The starting design was a 119-residue nanobody that sat across the helices of a coiled coil domain-containing protein from Burkholderiales. All structures and outcomes here were computed rather than measured, with each effect resting on how a structure prediction rated the interface.

Target sequence: MTARDTYVENMKLELDKLNDQLAALEAKAAHARQEAHEQYEQELTKLRAHARDALVKFEELTASGEASWHQWVSDMDRMRDAFIQSFHDAKSRL

Starting nanobody: QVQLVESGGGLVQPGGSLRLSCAASGSTVDIRAMGWYRQAPGEQRESVASMLSSGREIYADSVKGRFTISRDNAKNTVALQMNSLKPEDTAVYYCHALGRDQARIGSYWGQGTQVTVSS

Backbone model:
């Protein structure tokens, strides 16, 4: 197993966990009382944007080859970390 | 589930051309990116060309200027035009799709089609 394969598999698992958490928050928002709906939607909008950005970067990483994949690692890590931070921020406001 | 079916492989002389095609079928998955990988005997599978969901095309350095990827999103098909073929292009070529099934990322592969470049 190459270092690229390991990084890609681990990043997929991390993104899957974050997207599962986003799906759970979507479900929680659907059952929230009326006066909380605007606050949930504000946070969900931010989370969805981070999820989209991380997925696009993951597409770029996955399309890379063994000679070029490491040039995407810094950006991929940054997108994953921003996604994580967005959850921490959302939790503090909800 | 996504099923990917490749076609267009074969035997061709150096300097010749082939066009590979791949169709995705039977899927409720959100197909994000499609592309081509290849593997020669005893070597690792390597990325050849990909079409990302943004429309961005990514090519291996070894095929730039010779190969062109195209995609028909309405039919979920991707094609690889391979020109100026060399013996080192000999490999099994696999169609690949990256998609999203609900919240989870999925990676899907075809069975492969043999391309042989030889006198």
């Amino acid at each position: 197993m190459t270092a690229r394969d390991t990084y890609v598999e681990n990043m997929k698992l991390e993104l899957d966990k974050l997207n599962d958490q986003l799906a759970a928050l979507e479900a929680k928002a659907a059952h929230a009382r009326q006066e909380a709906h605007e606050q949930y939607e504000q946070e969900l909008t931010k989370l969805r944007a981070h999820a989209r950005d991380a997925l696009v970067k993951f597409e770029e990483l996955t399309a890379s080859g063994e000679a070029s994949w490491h040039q995407w690692v810094s950006d991929m890590d940054r997108m994953r970390d921003a996604f994580i931070q967005s959850f921490h921020d959302a939790k503090s406001r909800l | 589930q996504v099923q990917l079916v490749e076609s267009g492989g074969g035997l061709v002389q150096p300097g010749g051309s082939l066009r590979l095609s791949c169709a995705a079928s039977g899927s409720t998955v959100d197909i994000r990116a499609m592309g081509w990988y290849r593997q020669a005997p005893g070597e690792q599978r390597e990325s050849v060309a990909s079409m990302l969901s943004s429309g961005r095309e990514i090519y291996a350095d070894s095929v730039k200027g010779r190969f062109t990827i195209s995609r028909d999103n309405a039919k979920n098909t991707v094609a690889l035009q391979m020109n100026s073929l060399k013996p080192e292009d000999t490999a099994v070529y696999y169609c690949h799709a990256l998609g999203r099934d609900q919240a989870r990322i999925g990676s899907y592969w075809g069975q492969g089609t043999q391309v042989t470049v030889s006198s």

Numbering is sequential along each chain, not by an antibody scheme. The binder's R32, A33, L52 and S53 gathered around target E59, and its R56 formed a salt bridge with target E60. Framework residues Y37 and S47 hydrogen bonded to the target backbone at T62 and A63. CDR3 reached from target L55, F58 and E59 over to the helical stretch between K12 and D20.

Trial 1 made the CDR3 mutation S107F, giving a binder predicted to bind more avidly than the starting design. The serine had made no steady contact, whereas the phenylalanine lay against target V8, K12, F58 and T62, probably covering a largely nonpolar patch that serine could not reach. Although the binder's R56 lost its packing against target W72, S107F was carried forward.

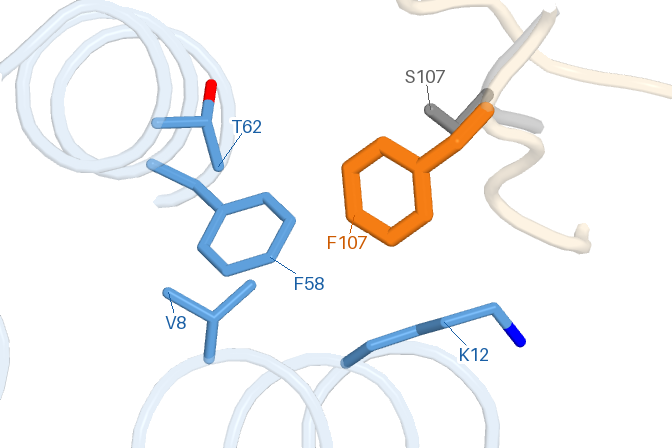
S107F beside target V8, K12, F58 and T62, with the old side chain in gray, the new one in orange and target residues in blue. Only one of the repeated predictions is pictured each time, with dashes for its possible hydrogen bonds; a bond that most other predictions lack is treated as absent in the text.

Trial 2 combined S53I in CDR2 with I105G in CDR3, and the modelled complex was far looser than with the best design so far. S53 had hydrogen bonded to target E59, while I105 had nestled among target K12, L15, L55 and F58. The variant could not be placed with confidence. Losing either the serine hydroxyl or the hydrophobic isoleucine could have been responsible.

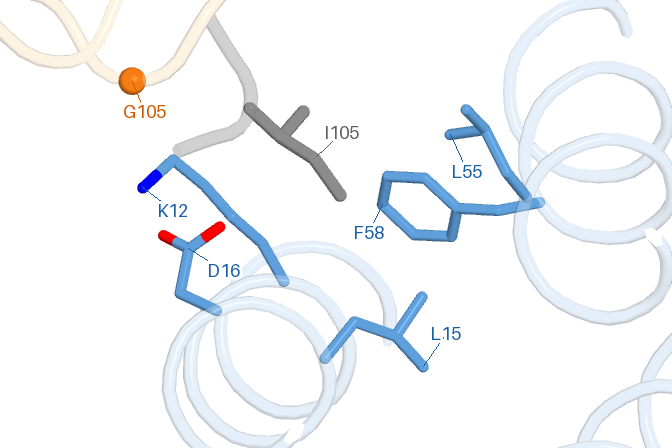
I105G, with the variant laid onto the earlier pose, beside target K12, L15, D16, L55 and F58.

Trial 3 paired S50F in CDR2 with L98W in CDR3. Taken together, they were expected to make binding much less tight. S50 had only grazed target A63, and L98 had rested on target F58, E59 and T62. No reliable pose emerged, so crowding by one or both large rings is only a plausible explanation.

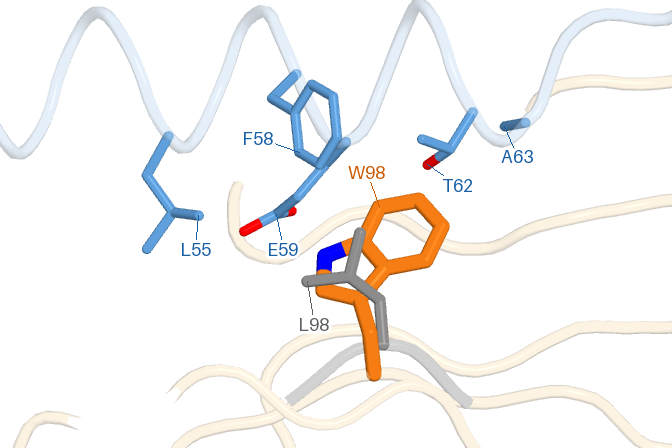
L98W, with the variant laid onto the earlier pose, beside target L55, F58, E59, T62 and A63.

Trial 4 introduced L52Y and I58E in CDR2, and the computed verdict was greatly reduced binding. The tyrosine kept leucine's contacts with target E59 and E60 and added A63, while the glutamate gave up isoleucine's packing on that alanine. A negative charge near an acidic stretch of the target may have hurt, as may the bulkier ring.

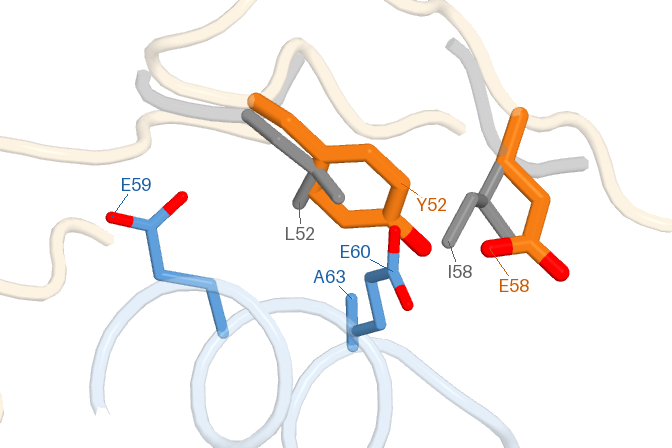
L52Y and I58E beside target E59, E60 and A63.

Trial 5 tested S50G with I105T. According to the prediction, this variant bound far worse than the best design so far. Glycine lost only a glancing contact with target A63. Threonine retained the backbone hydrogen bonds from position 105 to target K12 and D16, but packed against F58 alone, leaving K12, L15 and L55. This suggests that the backbone bonds could not stand in for isoleucine's nonpolar bulk, though S50G may have contributed.

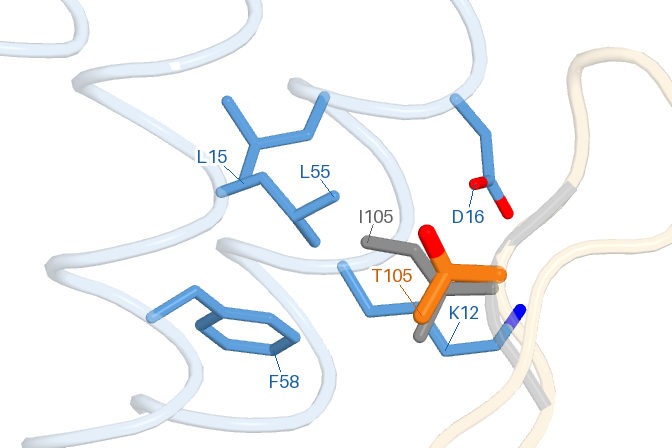
I105T beside target K12, L15, D16, L55 and F58.

In trial 6, the binder with I58Y and I105H was expected to bind much less avidly. The tyrosine only brushed target E60 and A63. The histidine kept the backbone bonds, packed against target K12, L15 and F58 and added a hydrogen bond to D16, but lost L55. A polar ring may suit this hydrophobic spot poorly, although the weakened contact at binder position 58 could also explain the result.

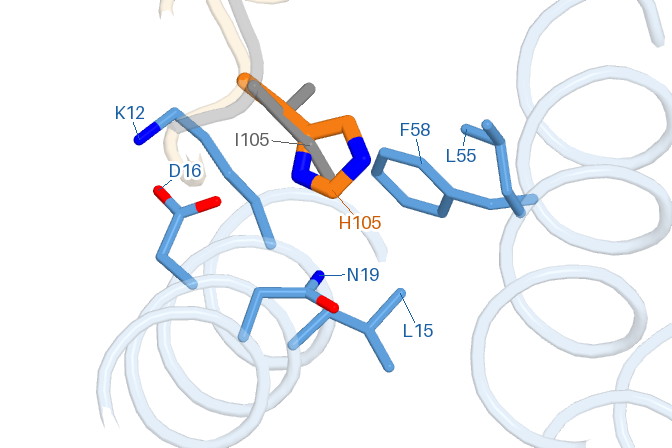
I105H beside target K12, L15, D16, N19, L55 and F58.

Trial 7 made R100Y and F107Q in CDR3, and the predicted complex was far looser. Position 100 exchanged packing on target L55 for packing and a hydrogen bond at target N19. The glutamine merely skimmed target V8 and T62, and the binder's L98 lost its contact with T62. Giving up nonpolar contacts at both mutated positions probably outweighed the new bond.

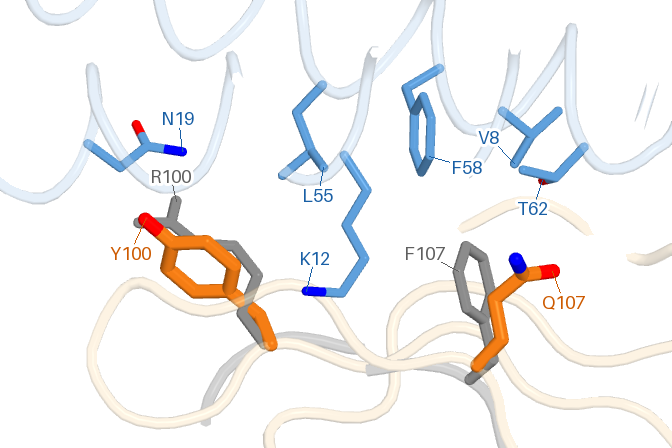
F107Q and R100Y beside target V8, K12, N19, L55, F58 and T62.

Trial 8 joined R32T in CDR1 to S50Y in CDR2, a pair computed to bind less tightly than the best design so far. The arginine had lain against target L55 and formed a salt bridge with E59, whereas threonine offered just a hydrogen bond to E59. The tyrosine gained packing on target A63, which apparently did not make up for the arginine's reach and charge, or brought a cost of its own.

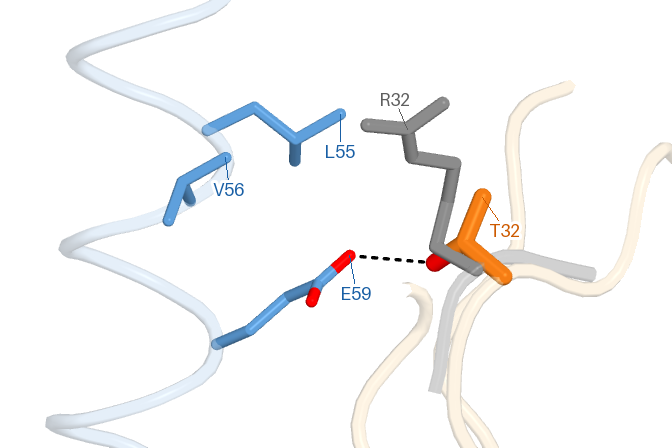
R32T beside target L55, V56 and E59.

Trial 9 tested F107I alone, and the modelled verdict was essentially unchanged binding. Isoleucine stayed against target F58 but lacked the ring's packing on V8, K12 and T62. Since serine had fared worse than phenylalanine here, hydrophobic contact with target F58 may be what matters most. The design kept F107.

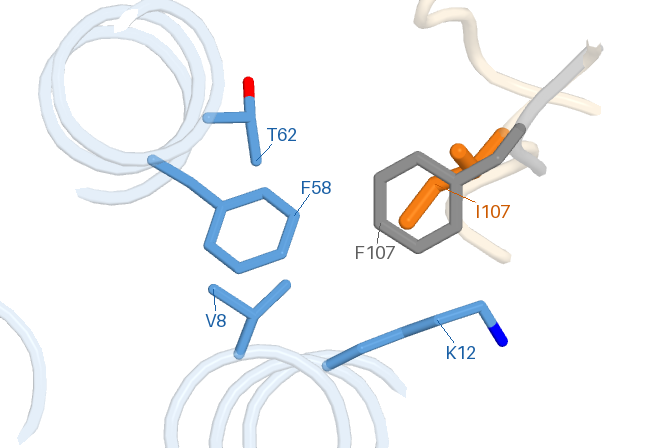
F107I beside target V8, K12, F58 and T62.

Trial 10 combined A33H in CDR1 with R104Y in CDR3. By the prediction, the variant bound far worse, and it adopted a different pose. The alanine had sat against target E59, but the histidine met target F58. Position 104 lost its packing on target D16 and its salt bridge with D20, finding no steady replacement. Histidine may have been too large for the original fit, though the changed pose makes the cause hard to assign.

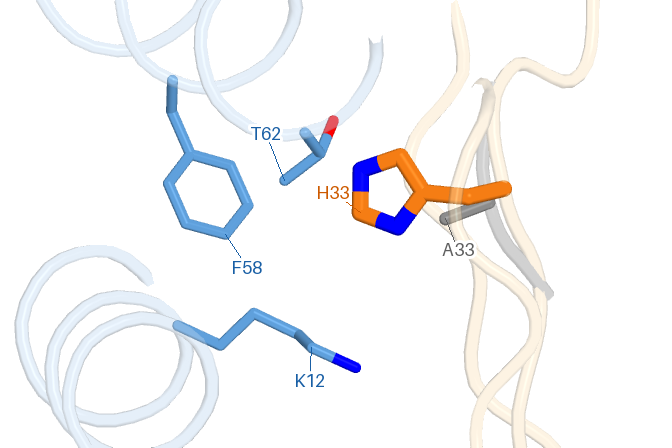
A33H, with the old binder laid onto the new pose, beside target K12, F58 and T62.

Trial 11 placed Q102Y and A103P in CDR3, and this binder was predicted to bind more avidly than the best design so far. Where glutamine had made no lasting contact, tyrosine rested on target A23. Proline extended alanine's contact with target N19 to D20 and A23, and may also have stiffened the loop in a useful shape. Their contributions were not separated, and both were carried forward alongside S107F.

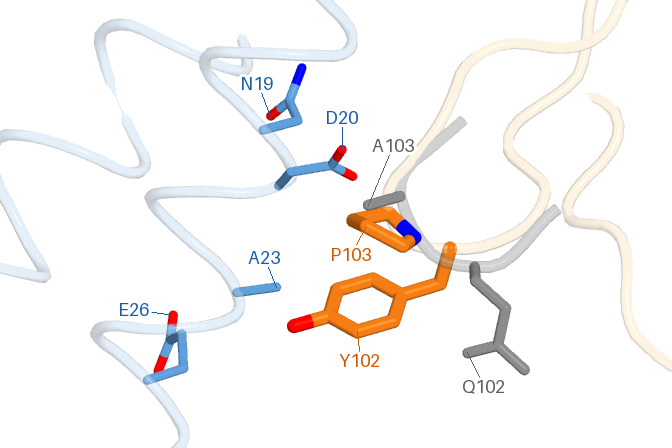
A103P and Q102Y beside target N19, D20, A23 and E26.

Trial 12 changed the same positions with Y102T and P103F, and the computed complex was much looser. Threonine lost touch with target A23, while phenylalanine kept A23 but left N19 and D20. The binder's R104 also stopped packing against target D20. The loop seemed to follow this helix less closely without the tyrosine and proline pair.

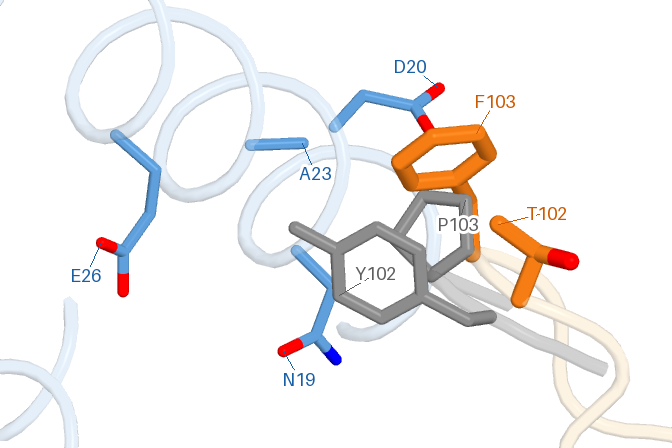
P103F and Y102T beside target N19, D20, A23 and E26.

Trial 13 made R100L and R104K in CDR3. Taken together, they were expected to tighten binding. Leucine kept the contact with target L55, offering it a wholly nonpolar partner. Lysine lost the salt bridge with target D20 and only grazed D16, so that bridge appeared dispensable. Elsewhere, the binder's Y102 gained hydrogen bonds to target E26 and the A23 backbone, its R32 gained packing on target E59, and its P103 lost packing on target A23. The benefit may have come partly from this resettling, and both mutations were kept.

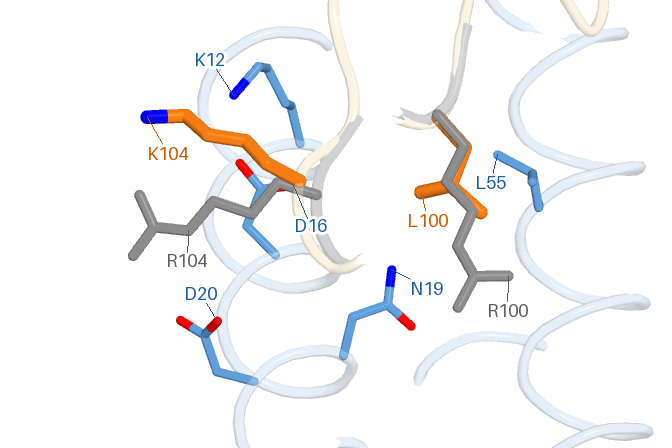
R104K and R100L beside target K12, D16, N19, D20 and L55.

Trial 14 tested L52F alone in CDR2, and the predicted verdict was sharply reduced binding. The ring kept contact with target E59 and E60 and added A63. However, target E59 lost its packing with the binder's A33 and its hydrogen bonds to the backbone and side chain of the binder's S53. The larger residue probably pushed its neighbours off that glutamate, and excess bulk would also fit the earlier result with L52Y.

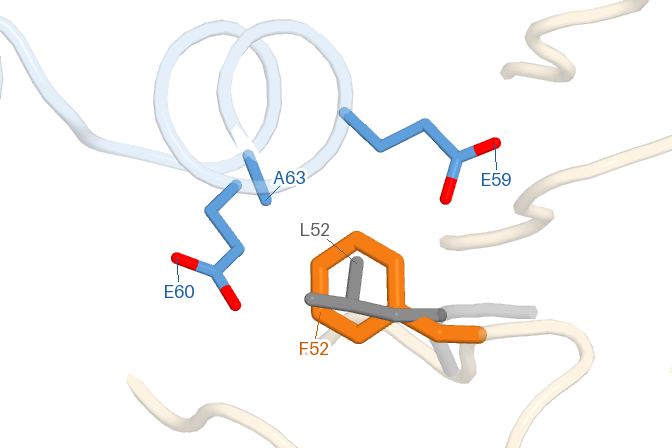
L52F beside target E59, E60 and A63.

Trial 15 made K104Q, and according to the prediction the variant bound about as well as the best design so far. Glutamine packed against target D16, which lysine had hardly reached, and hydrogen bonded to D20. These added contacts brought no clear benefit, perhaps because water competes for such polar groups. K104 stayed.

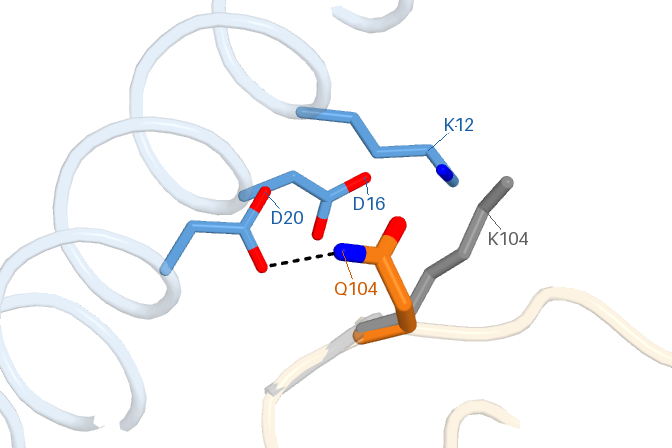
K104Q beside target K12, D16 and D20.

In trial 16, the binder with R32Y and K104Y was expected to bind far less avidly, and its pose shifted. Position 32 left target L55 and E59 for target R52, while position 104 moved to target N19. The binder's S50 picked up target E59 and its L52 reached target V56, but the framework lost its hydrogen bonds to target R4, T62 and A63. Removing the salt bridge to E59 may have let the binder slide, though either tyrosine could have driven the shift.

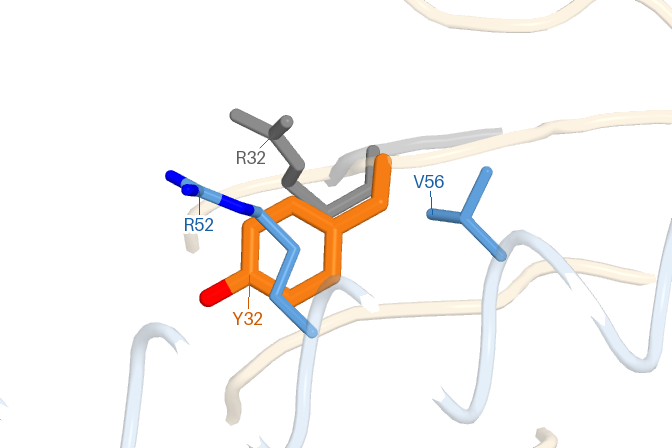
R32Y, with the old binder laid onto the new pose, beside target R52 and V56.

The best design overall came from trial 13 and carried R100L, Q102Y, A103P, R104K and S107F, all in CDR3. It was predicted to bind far better than the starting design, with a confidently modelled interface.

Final nanobody: QVQLVESGGGLVQPGGSLRLSCAASGSTVDIRAMGWYRQAPGEQRESVASMLSSGREIYADSVKGRFTISRDNAKNTVALQMNSLKPEDTAVYYCHALGLDYPKIGFYWGQGTQVTVSS

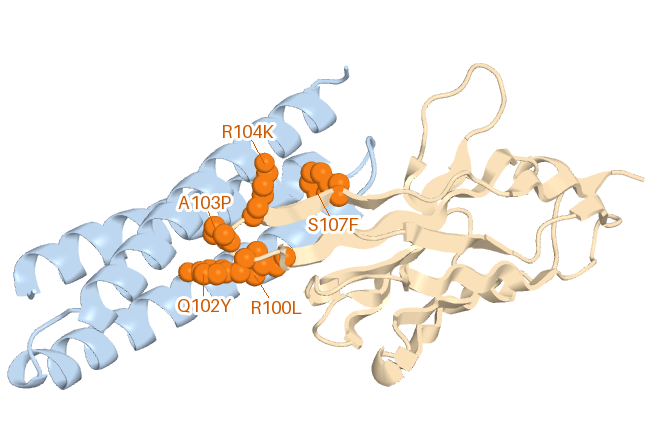
The whole final complex, with the target in pale blue, the binder in pale orange and the side chains that differ from the start as orange spheres.

Against this target, the predictions favor hydrophobic CDR3 side chains over the surface around target L55 and F58. That means isoleucine at binder position 105, leucines at 98 and 100, and phenylalanine or isoleucine at 107. The binder's Y102 and P103 together extend the interface along target N19 to E26, while position 104 accepts lysine or glutamine and needs no salt bridge. They also favor a close fit around target E59, made by the binder's charged R32, small A33, aliphatic L52 and hydrogen-bonding S53, with its Y37, S47 and I58 holding target T62 and A63.

The clearest thing to avoid is an aromatic ring at binder position 52. On the less direct evidence of paired mutations, the predictions also disfavor small or polar residues at 105, glutamine at 107, replacement of R32 or I58, and bulky rings at 33, 50, 98, 103 or 104. New contacts did not rescue variants that lost their hold on target E59 or the hydrophobic surface beside it.